Mutating a nanobody against a longin domain-containing protein

The target was a longin domain-containing protein from Protostomia, possibly a single domain of it: MALMTMIARFVDGLPLVGTMQEDEQSGRSILEYQNQAKLLFRKLGPNSPTRCSIETGPYLFHYLIEHDVCYLVMCDKMFSKRIAFNYLEDIAQEFHNNYGRRVNTVTRPYAFIEFDIYIQKARKALTDRRRNINTINNQLQDVQRIM

The starting binder was this nanobody, with both chains numbered sequentially rather than by an antibody scheme: EVQLLESGGGLVQAGDSLRLSCAASGRTSSILNMGWFRQAPGKEREFVAAIFLLFDSTYYADSVKGRFTISRDNAKNTVYLQMNSLKPEDTAIYYCAATTKILSDENLRPEGFQYWGQGTQVTVSS

The predicted pose of the binder on its target:
Amino acid sequence: MALMTMIARFVDGLPLVGTMQEDEQSGRSILEYQNQAKLLFRKLGPNSPTRCSIETGPYLFHYLIEHDVCYLVMCDKMFSKRIAFNYLEDIAQEFHNNYGRRVNTVTRPYAFIEFDIYIQKARKALTDRRRNINTINNQLQDVQRIM
Amino acid sequence: EVQLLESGGGLVQAGDSLRLSCAASGRTSSILNMGWFRQAPGKEREFVAAIFLLFDSTYYADSVKGRFTISRDNAKNTVYLQMNSLKPEDTAIYYCAATTKILSDENLRPEGFQYWGQGTQVTVSS
């Protein structure tokens, strides 16, 4: 289950988008995991892998770096890594298409919070076991064609 | 600019336990992973255990899971390897290693580590 998604600027770790689901599983506070992700973002550098999975308690952080932006999702350990990275790739493509030109000019954290609407749609499609990346792509294309 | 000093090696009997220590000194604030590798005669250096210091996440080679435990004392910049139920095949020189790099849980290999200790011999007799 995808429990938290965060987006940060690569060069300095500035948070750009943050979103979270309630911590229904009990354990660590969601705030604690947000803080861990922020610490990780500040430690990323040119020698970091552009795709990586890191354990944190009962969860995994998966992150992807593209176009000087880091995209991170926290999932249960049993959640498919392949599906998680497909989700990050979809998030990264949409974010870059809409905000990529502005990333290096913003100075305030969470400057793109409206992107949370897209994240929530993509996350819901992710939790349906009978859906896959092709279904998510079809839904996004259908919305674009109607609009 | 990071120095690693291992201690705790020695000669023990099969079934015994042994605890290795690795003290880090120098510019340790940038270290993100610390771990242990071992090298038996005629073999390549192989991964044993590692700890990701940001989250205290631990990783183990399959051959030592359930028998070895990596831990740390943050106040002393020291990591430990508790080795229980030792077997003759655990005989090797054990090296402490550290890196400033983010390493994934799938690629803990010697090439990913920047700093190395001189090693400590562990010999397990039958």

All structures and binding outcomes here were computed, and none was measured.

1. The first mutant carried F55L in CDR2, where the binder's Phe55 lay against target Gln36, Ile54, Thr56 and Phe61. The complex was predicted to be looser than with the starting design, which remained the current lead. Leucine kept Gln36 and Phe61 but lost Ile54 and Thr56, suggesting that it was too small to span this patch between helix and strands.

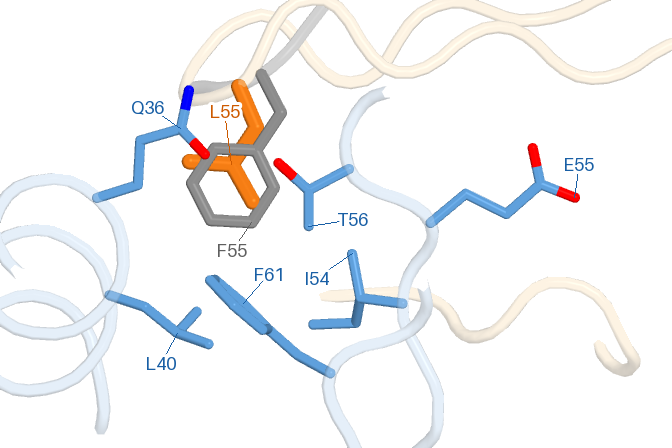
F55L, with the old side chain gray, the new one orange, and target residues including Gln36, Ile54, Thr56 and Phe61 blue. Dashes in these pictures mark polar contacts in a single prediction; the discussion ignores those that don't recur across predictions.

2. Next, F55L was paired with S57T, at a CDR2 serine that touched target Glu55 and hydrogen-bonded to its backbone. With both mutations, the binder was expected to grip far worse than the current lead. It could not be placed reliably on the target. Since F55L alone had cost less, threonine's extra methyl group probably added to the damage.

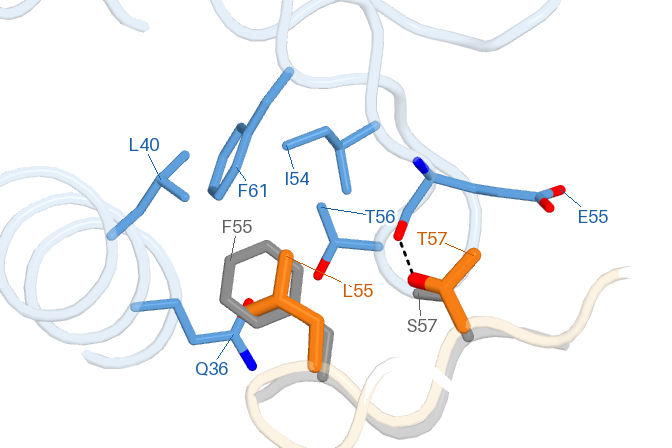
F55L and S57T, with target Gln36, Ile54, Glu55, Thr56 and Phe61.

3. L54E and F55T replaced both the binder's Leu54, which rested on Leu39 and Leu40 of a target helix, and the neighboring Phe55 ring. According to the prediction, this mutant bound far worse than the current lead. No dependable arrangement emerged. Charged and polar groups plausibly suited this greasy surface poorly, though neither mutation could be blamed separately.

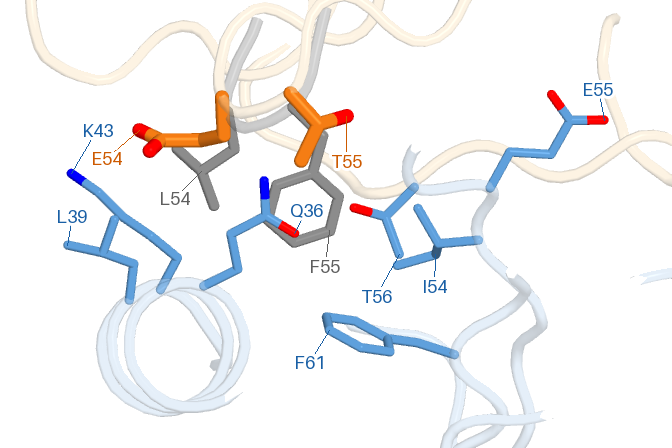
L54E and F55T laid onto the earlier pose, with target Gln36, Leu39, Lys43, Ile54 and Phe61.

4. F55Y added a hydroxyl to the binder ring that met target Gln36, Ile54, Thr56 and Phe61. The modelled complex was likely looser than with the current lead. Tyrosine kept all those partners and added a hydrogen bond to the Gln36 backbone, so the contacts did not explain the loss. Perhaps stripping water from the hydroxyl cost more than the bond repaid.

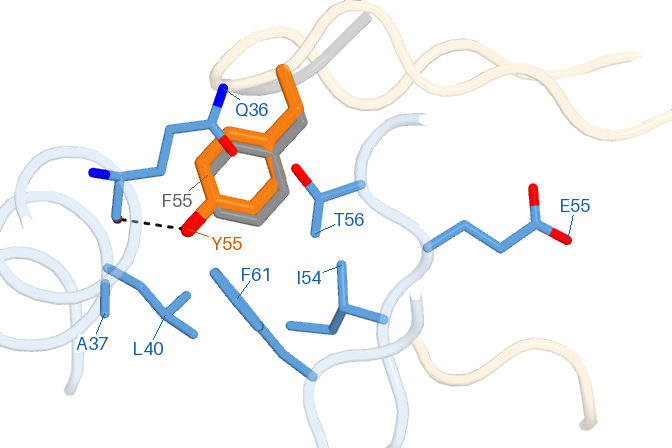
F55Y, with target Gln36, Ala37, Ile54, Thr56 and Phe61.

5. Y59N shortened a CDR2 residue that hydrogen-bonded to the backbone of target Glu55. With it, the binder was predicted to grip better, and this mutant became the current lead. Asn59 only grazed Glu55, but in CDR3, Ser104 now met target Cys52 and hydrogen-bonded to the backbone of target Ser53, while the binder's Asp105 bonded to Ser53 backbone to backbone. The gain may have come from this closer fit along the target strand.

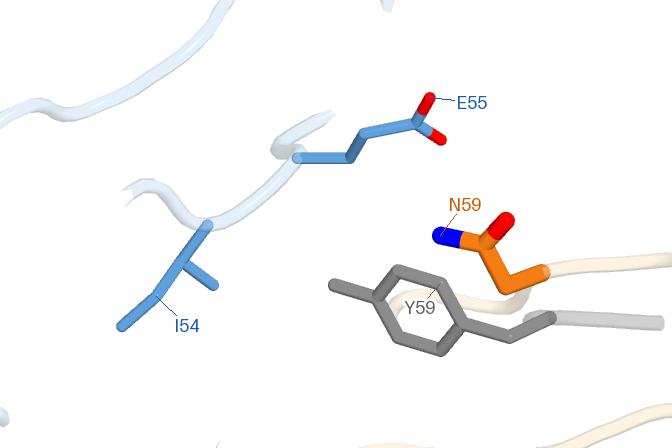
Y59N, with target Ile54 and Glu55.

6. F55P and S104L changed the binder's Phe55, on its patch around target Phe61, and Ser104, beside target Cys52 and Ser53. The prediction had this mutant binding far worse than the current lead. Its placement was too uncertain to read contacts from. Proline removed the aromatic ring and leucine removed a hydroxyl, and either could have mattered.

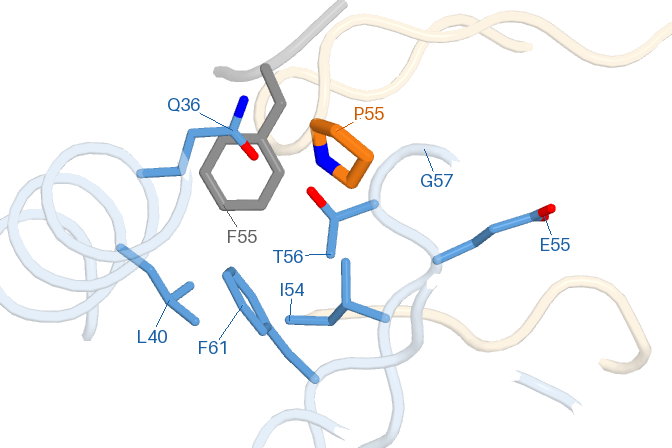
F55P, with target Gln36, Ile54, Thr56 and Phe61.

7. L32E put an acid in CDR1, where Leu32 of the current lead only brushed target Lys43. The complex was computed to be tighter, and this mutant, still carrying Y59N, became the current lead. Glu32 lay against Lys43 and formed a salt bridge with it, the likeliest source of the gain. Elsewhere, the binder's Phe52 reached target Leu40, its Ile102 left target Leu44, and its Asp105 no longer sat near the like charge of target Glu55.

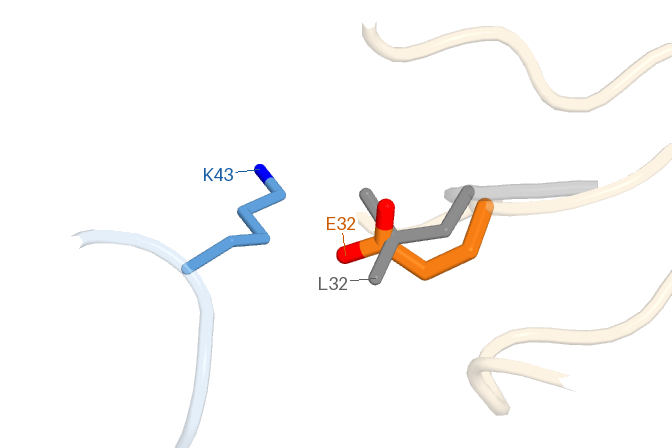
L32E, with target Lys43.

8. F52L and L54I altered CDR2, where Phe52 touched target Leu40 and Ile54, and Leu54 touched target Leu39, Leu40 and Lys43. With this pair, the binder's predicted grip was far worse than the current lead's. The new leucine hardly reached target Ile54 and the new isoleucine lost Leu39, although binder Ile102 picked up Leu40. Both replacements were hydrophobic, so size and shape seemed to matter at one or both positions.

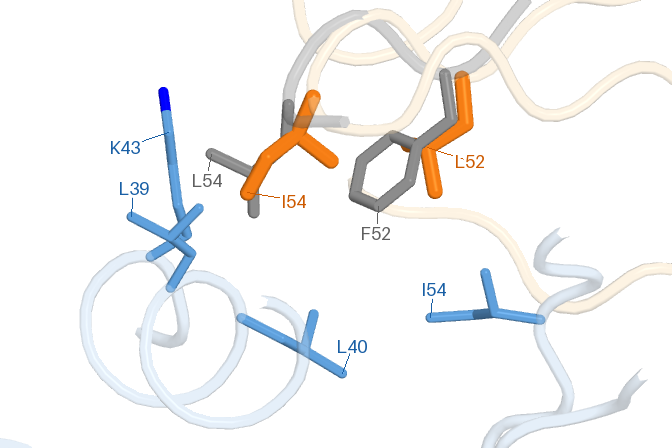
F52L and L54I, with target Leu39, Leu40, Lys43 and Ile54.

9. N59Y and L108Y came together. The binder's Asn59 by then hydrogen-bonded to target Glu55, while Leu108 in CDR3 had no lasting contact with the target. According to the prediction, this mutant bound better, and it became the current lead. Tyr59 lay against Glu55 and bonded to its backbone, binder Ser57 gained contact with Glu55, and binder Phe55 with target Thr56. However, binder Phe52 lost target Leu40, and binder Asp105 again approached Glu55. Tyr108 found no steady partner, so any effect of it was presumably indirect. Since removing Tyr59 had helped earlier, its value may have depended on the surrounding sequence, but neither mutation could be credited alone.

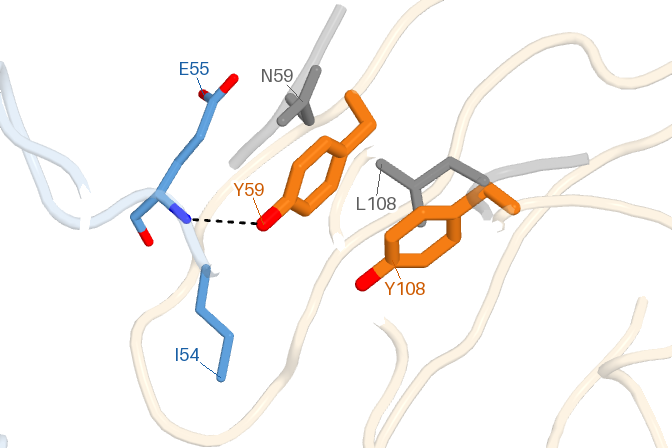
N59Y and L108Y, with target Ile54 and Glu55.

10. S57L and I102W enlarged the binder's Ser57, bonded to the backbone of target Glu55, and its Ile102 in CDR3, which leaned on target Lys43. The complex was expected to be far looser than with the current lead. Tryptophan reached target Leu40, Leu44, Pro49, Cys52, Ile54 and Tyr63, and binder Phe55 gained Leu40. But Leu57 traded the hydrogen bond for contact with target Thr56, binder Glu32 lost its salt bridge, and binder Leu54 lost target Leu39. The added packing apparently could not repay those losses.

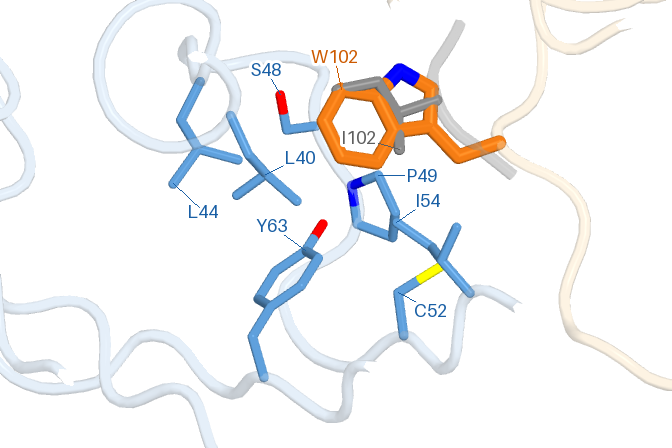
I102W, with target Leu40, Leu44, Pro49, Cys52, Ile54 and Tyr63.

11. F55D put a small acid in place of the binder ring that covered target Gln36, Ile54, Thr56 and Phe61. With it, the binder was modelled as gripping far worse than the current lead. It sat differently on the target, with Asp55 just skimming target Leu39, probably because the old patch could not accommodate a charge.

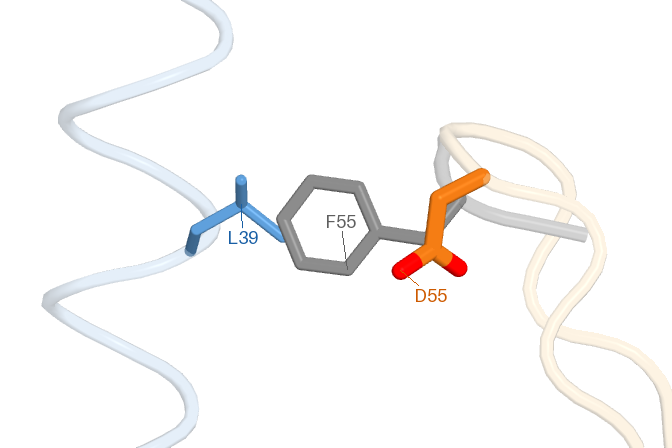
F55D, with the old binder laid onto the new pose and target Leu39 drawn.

12. F55S removed the same ring, and D105P replaced a CDR3 aspartate that paired backbones with target Ser53 and formed a salt bridge with target Lys81, though it lay near target Glu55. Predicted binding was far worse than for the current lead. No trustworthy pose resulted. Proline lacks the backbone hydrogen used in strand pairing, which may have compounded the loss of the ring.

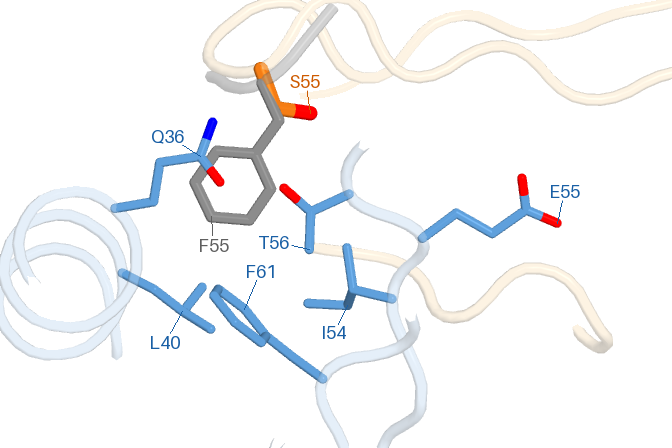
F55S laid onto the earlier pose, with target Gln36, Ile54, Thr56 and Phe61.

13. Y59D and L103N changed the binder's Tyr59, set against target Glu55, and its Leu103, in light contact with target Cys52, Ser53 and Ile54. The computed complex was far looser than with the current lead. Asp59 held no steady contact, and Asn103 only brushed target Pro49 and Cys52. Binder Ser57 lost its packing against Glu55, and binder Ser104 let go of Cys52 and Ser53. Repulsion between Asp59 and Glu55 was a plausible cause, though L103N may have contributed.

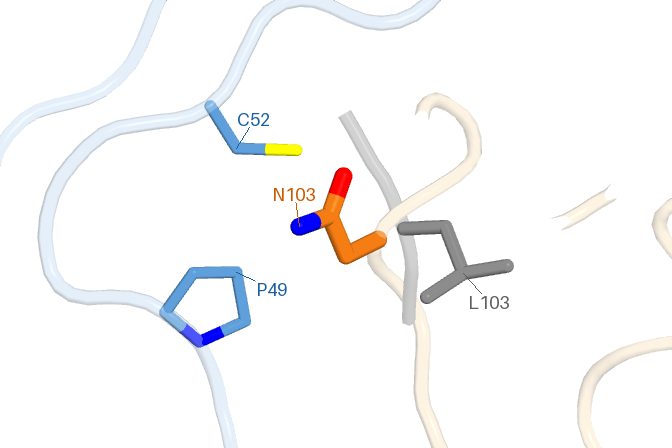
L103N, with target Pro49 and Cys52.

14. T58K placed a positive charge in CDR2, where Thr58 scarcely touched target Glu55. With it, the binder was predicted to grip about the same, and the current lead was kept. Lysine stayed equally marginal and formed no salt bridge, suggesting that it was poorly placed to use the nearby acid.

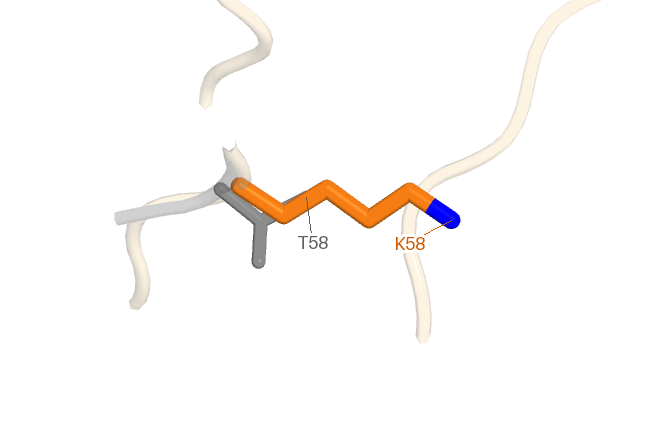
T58K, with no target residue close enough to draw.

15. L103I moved the branch point of the CDR3 side chain that skimmed target Cys52, Ser53 and Ile54. According to the prediction, this mutant bound about as well as the current lead, which was retained. Isoleucine made the same faint contacts, while binder Ile102 lost target Lys43. Such a peripheral position seemed to tolerate a conservative swap.

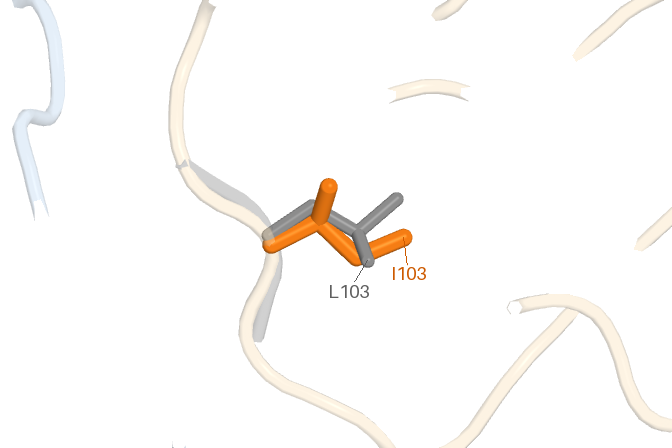
L103I, with no target residue near enough to be shown.

The best design was mutant 9, which differed from the start only by L32E and L108Y. It was predicted to bind far better than the start, with a confidently modelled interface: EVQLLESGGGLVQAGDSLRLSCAASGRTSSIENMGWFRQAPGKEREFVAAIFLLFDSTYYADSVKGRFTISRDNAKNTVYLQMNSLKPEDTAIYYCAATTKILSDENYRPEGFQYWGQGTQVTVSS

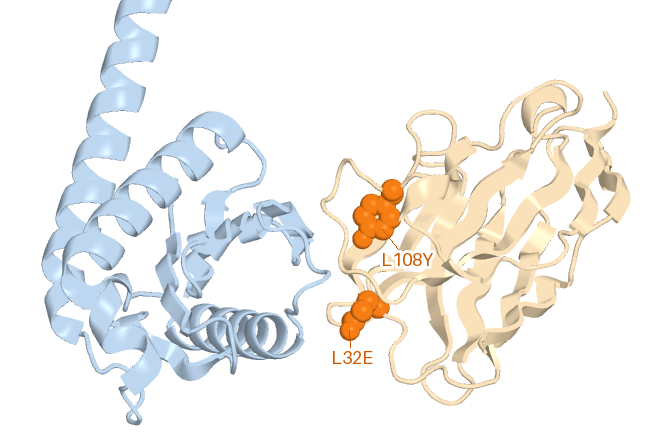
The final complex, with the target pale blue, the binder pale orange, and side chains that differ from the start as orange spheres.

Overall, the predictions favored a hydrophobic center in the binder's CDR2: Phe55 against target Gln36, Ile54, Thr56 and Phe61, Phe52 against target Ile54, and Leu54 against target Leu39, Leu40 and Lys43. Around it, they favored an acid at binder position 32 facing Lys43. The best design also held the target strand's backbone through Ser57, Tyr59, Ser104 and Asp105, and met target Lys81 with Asp105 and Glu106, the latter never mutated. Binder position 59 accepted asparagine or tyrosine depending on context, and the role of Tyr108 stayed unexplained.

The predictions argued most clearly against replacing the binder's Phe55, even with leucine or tyrosine. On the weaker evidence of paired mutations, they also argued against reshaping binder positions 52 and 54, enlarging Ser57, placing an acid at 59 near target Glu55, and adding bulk at the expense of hydrogen bonds and salt bridges.